Interviewer: The target is a PepSY domain-containing protein from Hyphomicrobiales: MCSPAGVIAQSPLHTQPNQKEKQKLAEQIAAEGLNCPRVGVVDDAGKDDRGTMIRIHCRSLNGSASWDVRGIAAKGTDGLRFEAW

The starting minibinder is: EEEEEEEFSEARVAAIMEKARPVVARLAERIKASGKLTPESARAIKRELKKERYSFARSVGVSSVTANSALNEVLYDMLPPELRAAFRRYFGV

Computed backbone of the complex, before any changes:
């Protein structure tokens, strides 16, 4: 597979991730010590001096709660960093 | 490679979260005793949760993502309200 690293970061932000991309996001978010077991809609969140941002909608393990995670595609990097919204 | 979406009944989720409680209990007490979360302490807690995630996932038979979620969500539930806002800021619950 010749896809660029960080498929979500390379895709148009208005295009929603498929299940494989959602699973990869969930794994990447968990790797940074945040919680997003169920990735839903991903929205463009603009940009600032840290880079291009996305808003990742998350649902809790049992689906009863929801929150957001910020993904940051920093200028000059291939991957996303994550922080709590 | 893998395309999977774990789906669990309410009863299964409850059981997973109950098993997570003793795993994070000392972390919860440490956070409560300190009375605050800082970038430094949050980073240290994330490292400890990462250490526990693999063993927990194996013990309950779930993916590492599900294990991570259970540990974080139970830890959050064990904190008093004033600490939950700080926890959410650093851990995304």
């Amino acid at each position: 597979m010749c896809s660029p690293a960080g498929v979500i970061a390379q895709s148009p932000l208005h295009t929603q991730p498929n299940q494989k991309e959602k699973q990869k996001l969930a794994e990447q978010i968990a790797a940074e010590g945040l919680n997003c077991p169920r990735v839903g809609v991903v929205d463009d969140a603009g940009k600032d001096d840290r880079g291009t941002m996305i808003r990742i909608h998350c649902r809790s393990l049992n689906g009863s709660a929801s929150w957001d995670v910020r993904g940051i595609a920093a200028k000059g990097t291939d991957g996303l960093r994550f922080e709590a919204w | 490679e893998e395309e999977e979406e774990e789906e669990f009944s309410e009863a299964r989720v409850a059981a997973i979260m109950e098993k997570a409680r003793p795993v994070v209990a000392r972390l919860a007490e440490r956070i409560k005793a300190s009375g605050k979360l800082t970038p430094e302490s949050a980073r240290a807690i994330k490292r400890e949760l990462k250490k526990e995630r693999y063993s927990f996932a194996r013990s309950v038979g779930v993916s590492s993502v599900t294990a991570n979620s259970a540990l974080n969500e139970v830890l959050y539930d064990m904190l008093p309200p004033e600490l939950r806002a700080a926890f959410r800021r650093y851990f995304g619950v």

Where do they meet?

Designer: Binder helix 3 lies against target helix residues A26, E27 and A30 and loop residues L34, N35, P37, S60 and L61. The binder's tail reaches the target's W67 strand. Structures and outcomes here are model predictions, so experiments may differ. Each trial makes swaps in the template, the best binder so far.

Interviewer: What does V13->Y/E73->I/F91->Q do?

Designer: It ranks worse, with no reliable pose. Binder V13 normally rests on target L61 and N62, while E73 hydrogen-bonds to target N35 and the L61 backbone. Isoleucine cannot make those bonds, but the swaps aren't separable.

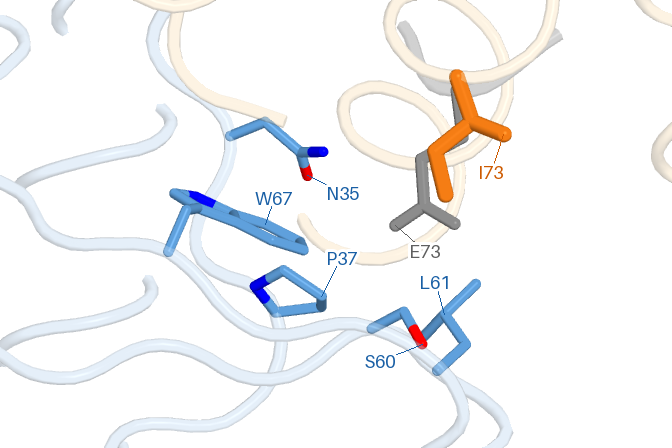
E73->I near target N35, S60 and L61, with old side chains gray, new ones orange and target residues blue. Throughout, dashed lines are the polar contacts of just the one model drawn; the description keeps to bonds found in a majority of the models.

Interviewer: And S69->Y, in helix 3?

Designer: That is predicted to be damaging. The serine bonds to target N35 and sits against P37; with tyrosine, no clear pose emerges. The ring is probably too large.

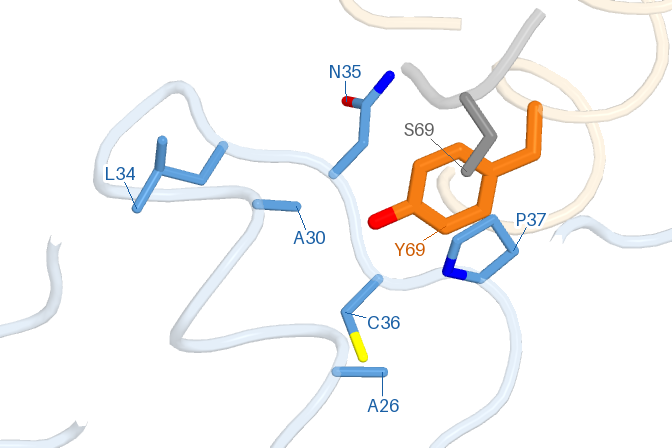
S69->Y near target L34, N35 and P37.

Interviewer: How about E73->H/R89->H/F91->Y?

Designer: Worse, and the docking is uncertain. Binder R89 only grazes target A84, and F91 bonds to target N35 through its backbone, which tyrosine retains. That makes losing the glutamate a suspect, though unproven.

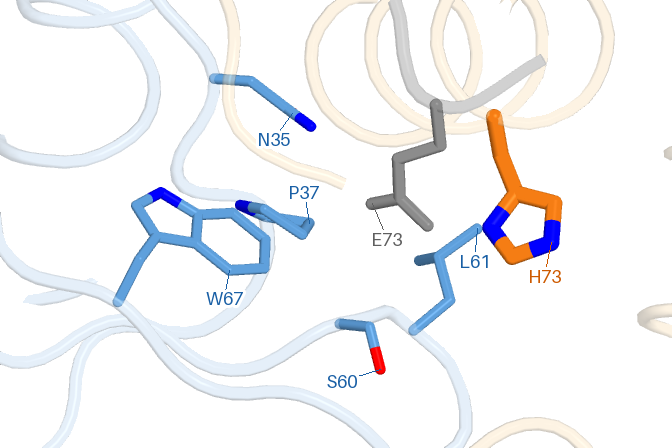
E73->H near target N35, S60 and L61.

Interviewer: What about E1->D/E73->D?

Designer: The pair ranks worse, without a dependable pose. Binder E1 hardly meets target K20. Aspartate at 73 keeps the charge but is a carbon shorter, so it may not reach target N35 and L61.

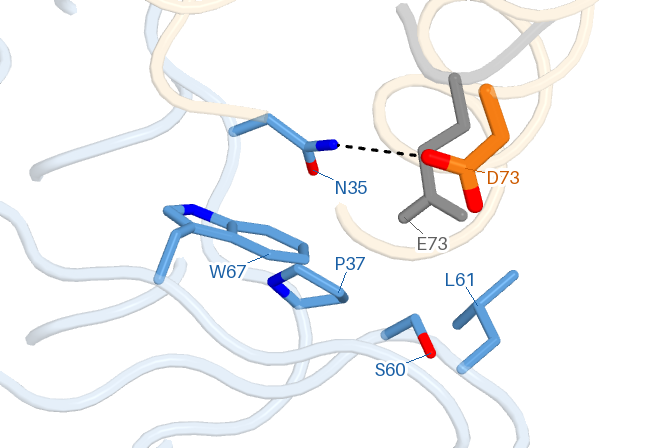
E73->D near target N35, S60 and L61.

Interviewer: And E73->K/R89->H/F91->P?

Designer: Damaging, by prediction, and the binder's placement is unresolved. Lysine reverses the charge at 73, while proline lacks the backbone NH, which could disturb the pairing of 91 with target N35. Either might matter.

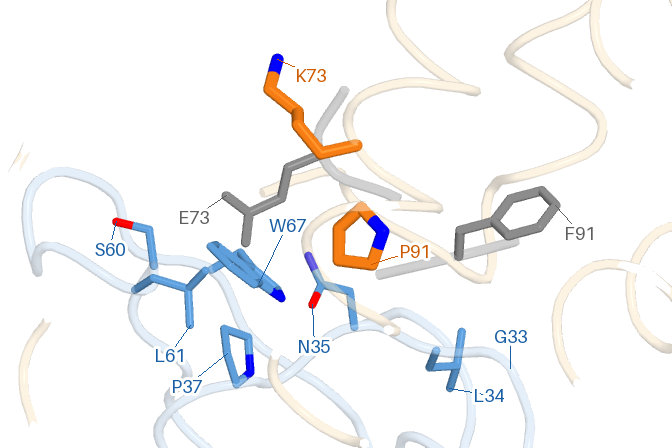
E73->K/F91->P near target L34, N35 and L61.

Interviewer: What happens with K46->Y/R88->M/V93->Y?

Designer: It ranks worse and yields no trustworthy pose. Binder K46, in helix 2, lies on target G33; R88 and V93 just brush target A84 and W67, respectively. These contacts don't identify a cause.

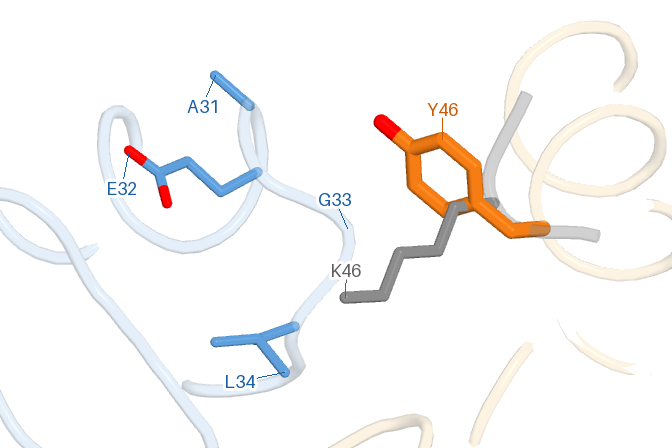
K46->Y near target E32, G33 and L34.

Interviewer: And R53->M, in helix 2?

Designer: It is predicted to be tolerated. The arginine's hydrogen bond to the target's A30 backbone goes, and methionine finds no lasting partner, while binder V65 picks up target P37. The bond looks dispensable. The template stays.

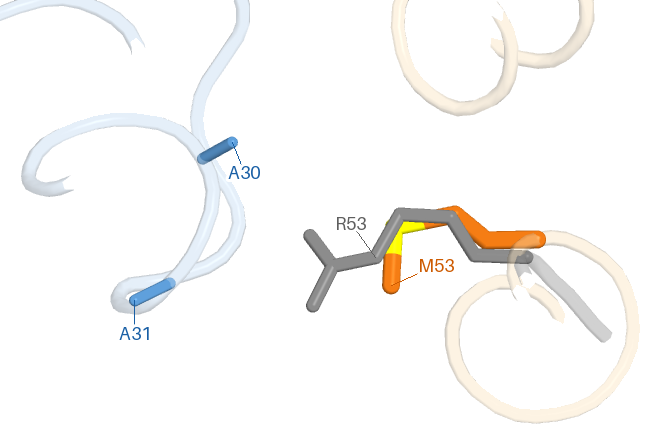
R53->M near target A30 and A31.

Interviewer: What about S69->A?

Designer: It ranks far better and becomes the template. Alanine gives up the hydrogen bond to target N35, keeps P37 and adds L61; binder V65 also gains target P37. Together with the tyrosine result, this suggests a tight, nonpolar spot where a methyl fits and a hydroxyl doesn't repay the cost of shedding water.

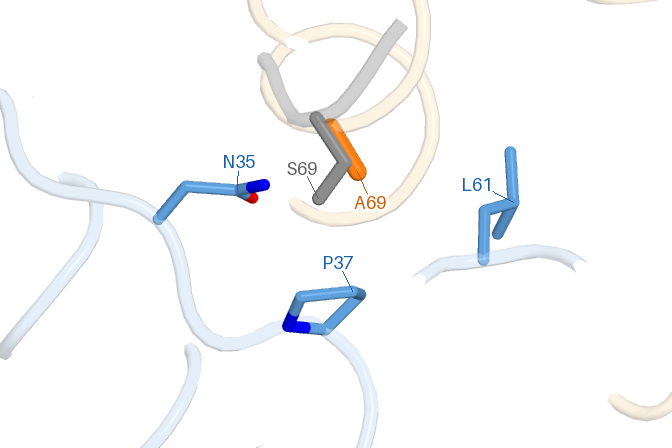
S69->A near target N35, P37 and L61.

Interviewer: How does E5->V fare, in the opening loop?

Designer: Worse. A hydrogen bond to target Q19 becomes simple packing, and the pose shifts. The binder gains contacts with target N62 and N35, but its K46, R53 and N68 lose contacts with target G33 and A30. That rearrangement may matter more than the Q19 bond.

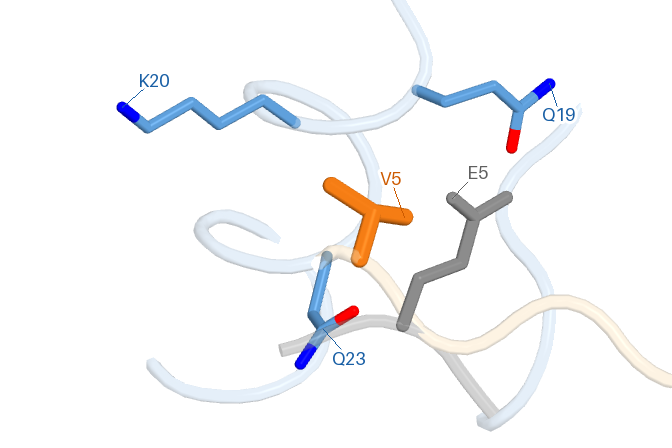
E5->V near target Q19, K20 and Q23.

Interviewer: And E5->L/I45->V?

Designer: About level, so the template stands. Leucine drops the bond to target Q19, and binder position 45, in helix 2, has no stable contact either way. That bond seems inessential.

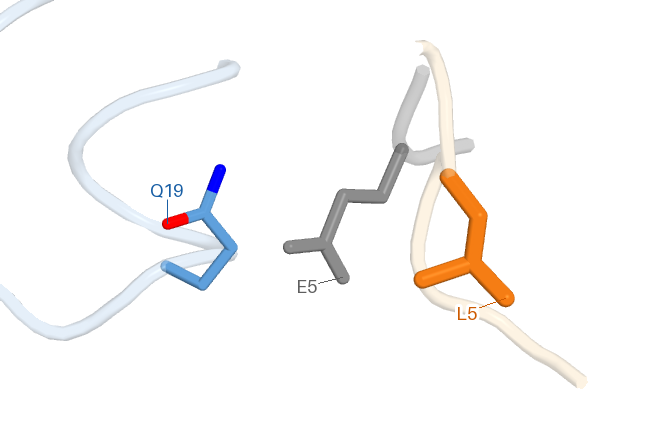
E5->L near target Q19.

Interviewer: What of V13->N/V65->I/E73->L?

Designer: The prediction is severely damaging, with no credible pose. Binder V13 turns polar beside target L61, V65 grows where it meets target A26, E27 and P37, and leucine cannot supply E73's hydrogen bonds. The blame can't be apportioned.

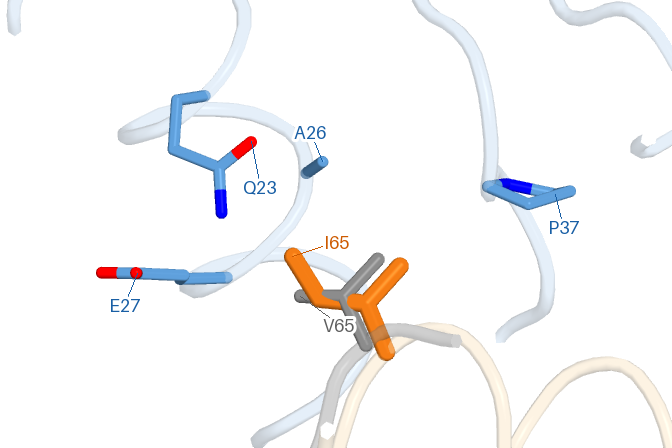
V65->I near target A26, E27 and P37.

Interviewer: And E5->L/V65->N?

Designer: This ranks far worse. Asparagine only skims target A26, A30 and P37, where valine sat snugly on A26, E27 and P37. Leucine contacts target Q19 and Q23, and binder V93 gains target W67. Since E5->L was tolerated alongside I45->V, a polar amide on this largely nonpolar patch is the likelier cause.

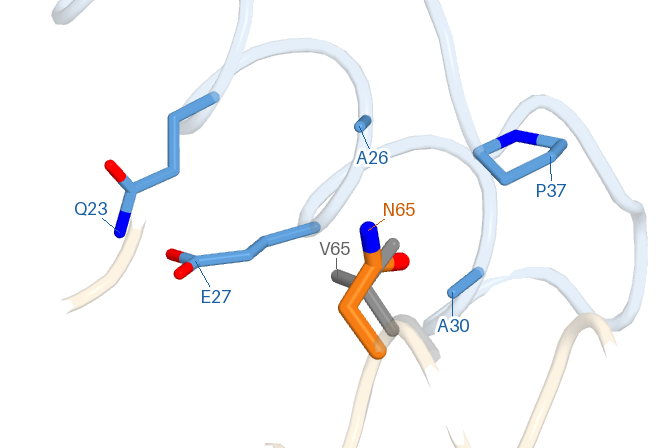
V65->N near target A26, A30 and P37.

Interviewer: What does A70->K/E73->M give?

Designer: A far worse ranking and no firm pose. Binder A70 lightly touches target L61, so lysine might crowd it, and methionine lacks the carboxylate that bonds to target N35. Every replacement of E73 so far accompanies a decline, though always with other swaps.

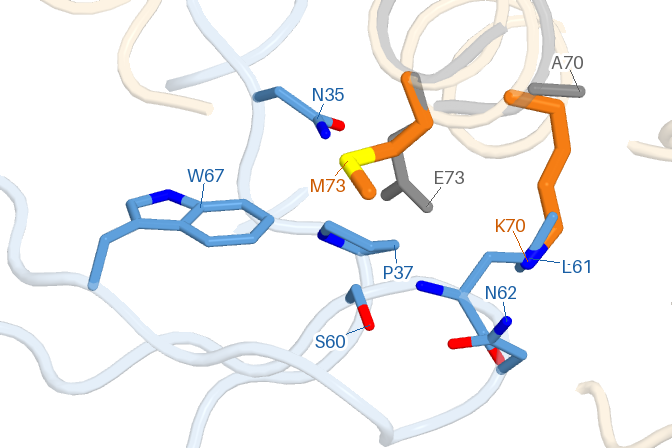
E73->M/A70->K near target N35, L61 and N62, with the variant laid onto the earlier design's pose.

Interviewer: And R53->K/V93->M?

Designer: Predicted to be tolerated, leaving the template unchanged. Lysine loses the bond to target A30, while the terminal methionine settles on target W67. The pose moves, gaining contacts with target L61, N62 and N35 and losing others at G33, A30 and L34. These may cancel out.

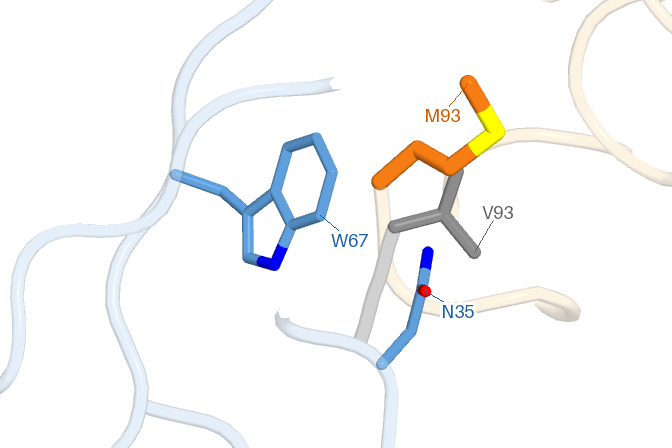
V93->M near target N35 and W67.

Interviewer: How about Y90->T, in helix 4?

Designer: The ranking hardly moves, and the swap isn't kept. Tyrosine grazes target G33 and L34, threonine only L34, and binder K46 slips off target G33. The ring apparently contributes little here.

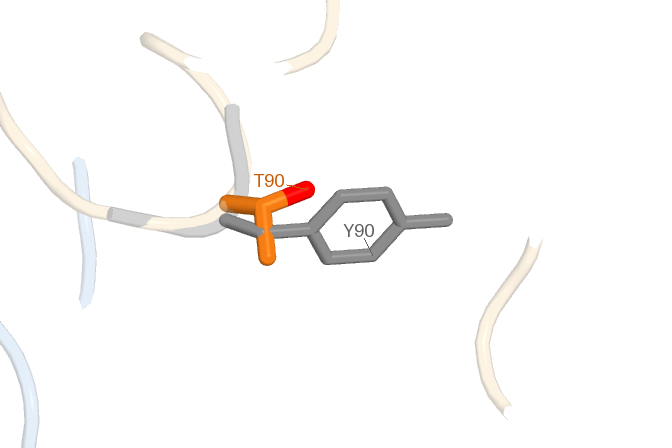
Y90->T, with no target residue close enough to be drawn.

Interviewer: What about E2->P/S55->A/G92->A?

Designer: That is predicted to be advantageous, and all three enter the template. Binder G92 makes only glancing contacts in the previous template, whereas A92 nestles against target L34 and A84 and hydrogen-bonds through its backbone to target W67. A methyl may both fill space and steady the tail. Positions 2 and 55 make no lasting target contact, but proline could stiffen the opening loop and alanine favors helices, so credit is uncertain.

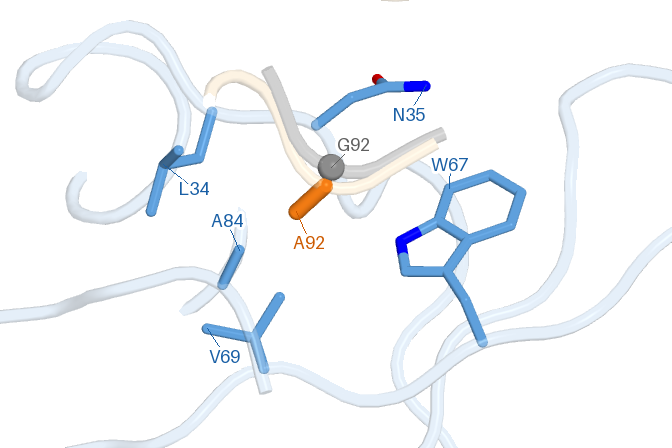
G92->A near target L34, W67 and A84.

Interviewer: And A44->E/N72->L?

Designer: It ranks better, and this becomes the template. Binder position 72 lies against target N35 before and after, while 44 stays off the interface. Leucine may pack more closely or stabilize helix 3, but the contacts don't explain the gain or say which swap provides it.

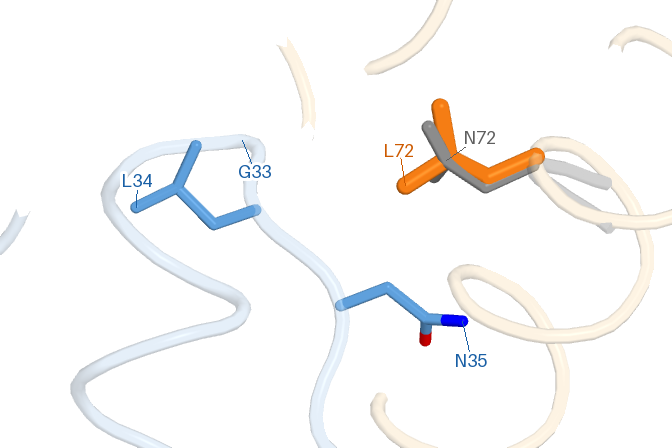
N72->L near target G33, L34 and N35.

Interviewer: What does E5->V/T66->V do?

Designer: It comes out about even and isn't carried forward. Position 5 goes from brushing target Q19 and Q23 to lying against target R38, with a backbone hydrogen bond. Valine at 66, in helix 3, contacts target L61 as threonine does. E5->V ranked worse on an earlier template, so its effect may depend on context.

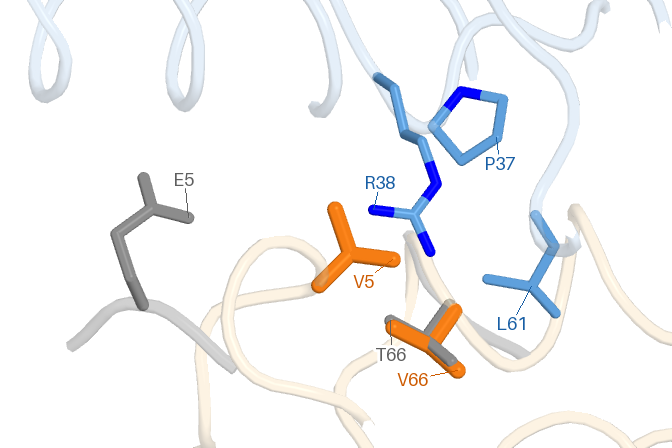
E5->V/T66->V near target P37, R38 and L61, with the old binder laid onto the new pose.

Interviewer: Which design is best overall?

Designer: The one carrying E2->P/A44->E/S55->A/S69->A/N72->L/G92->A. It ranks far better than the start, with a confidently predicted interface: EPEEEEEFSEARVAAIMEKARPVVARLAERIKASGKLTPESAREIKRELKKERYAFARSVGVSSVTANAALLEVLYDMLPPELRAAFRRYFAV

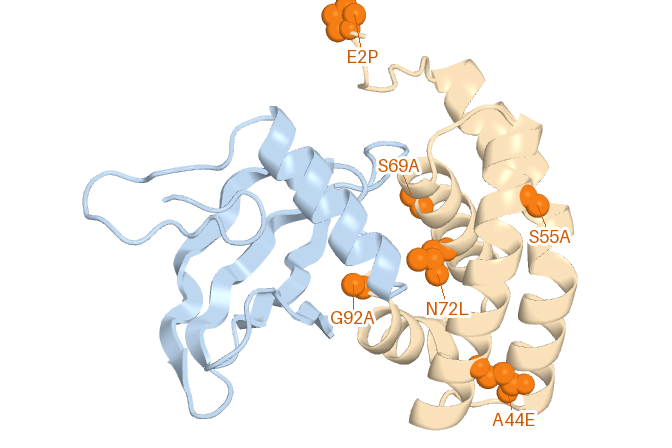
The final complex, with the target pale blue, the binder pale orange and side chains that differ from the start as orange spheres.

Interviewer: So what does this target want from a binder?

Designer: The predictions favor a close-fitting helix 3. The clearest preference is for alanine at binder position 69, against target P37 and L61. They also favor valine at 65 on target A26, E27 and P37, and glutamate at 73 for hydrogen bonds to target N35 and L61, although neither is varied alone. Leucine at 72 and alanine at 92 belong to improved designs, with credit shared among their companion swaps.

Around that core, the best model has binder V13 and T66 on target L61, and binder N68 and F91 bonded to the backbones of target L34 and N35, respectively. Binder positions 53 and 90 look forgiving. The predictions argue against a bulky ring at 69, a polar amide at 65, and replacing E73, even with aspartate.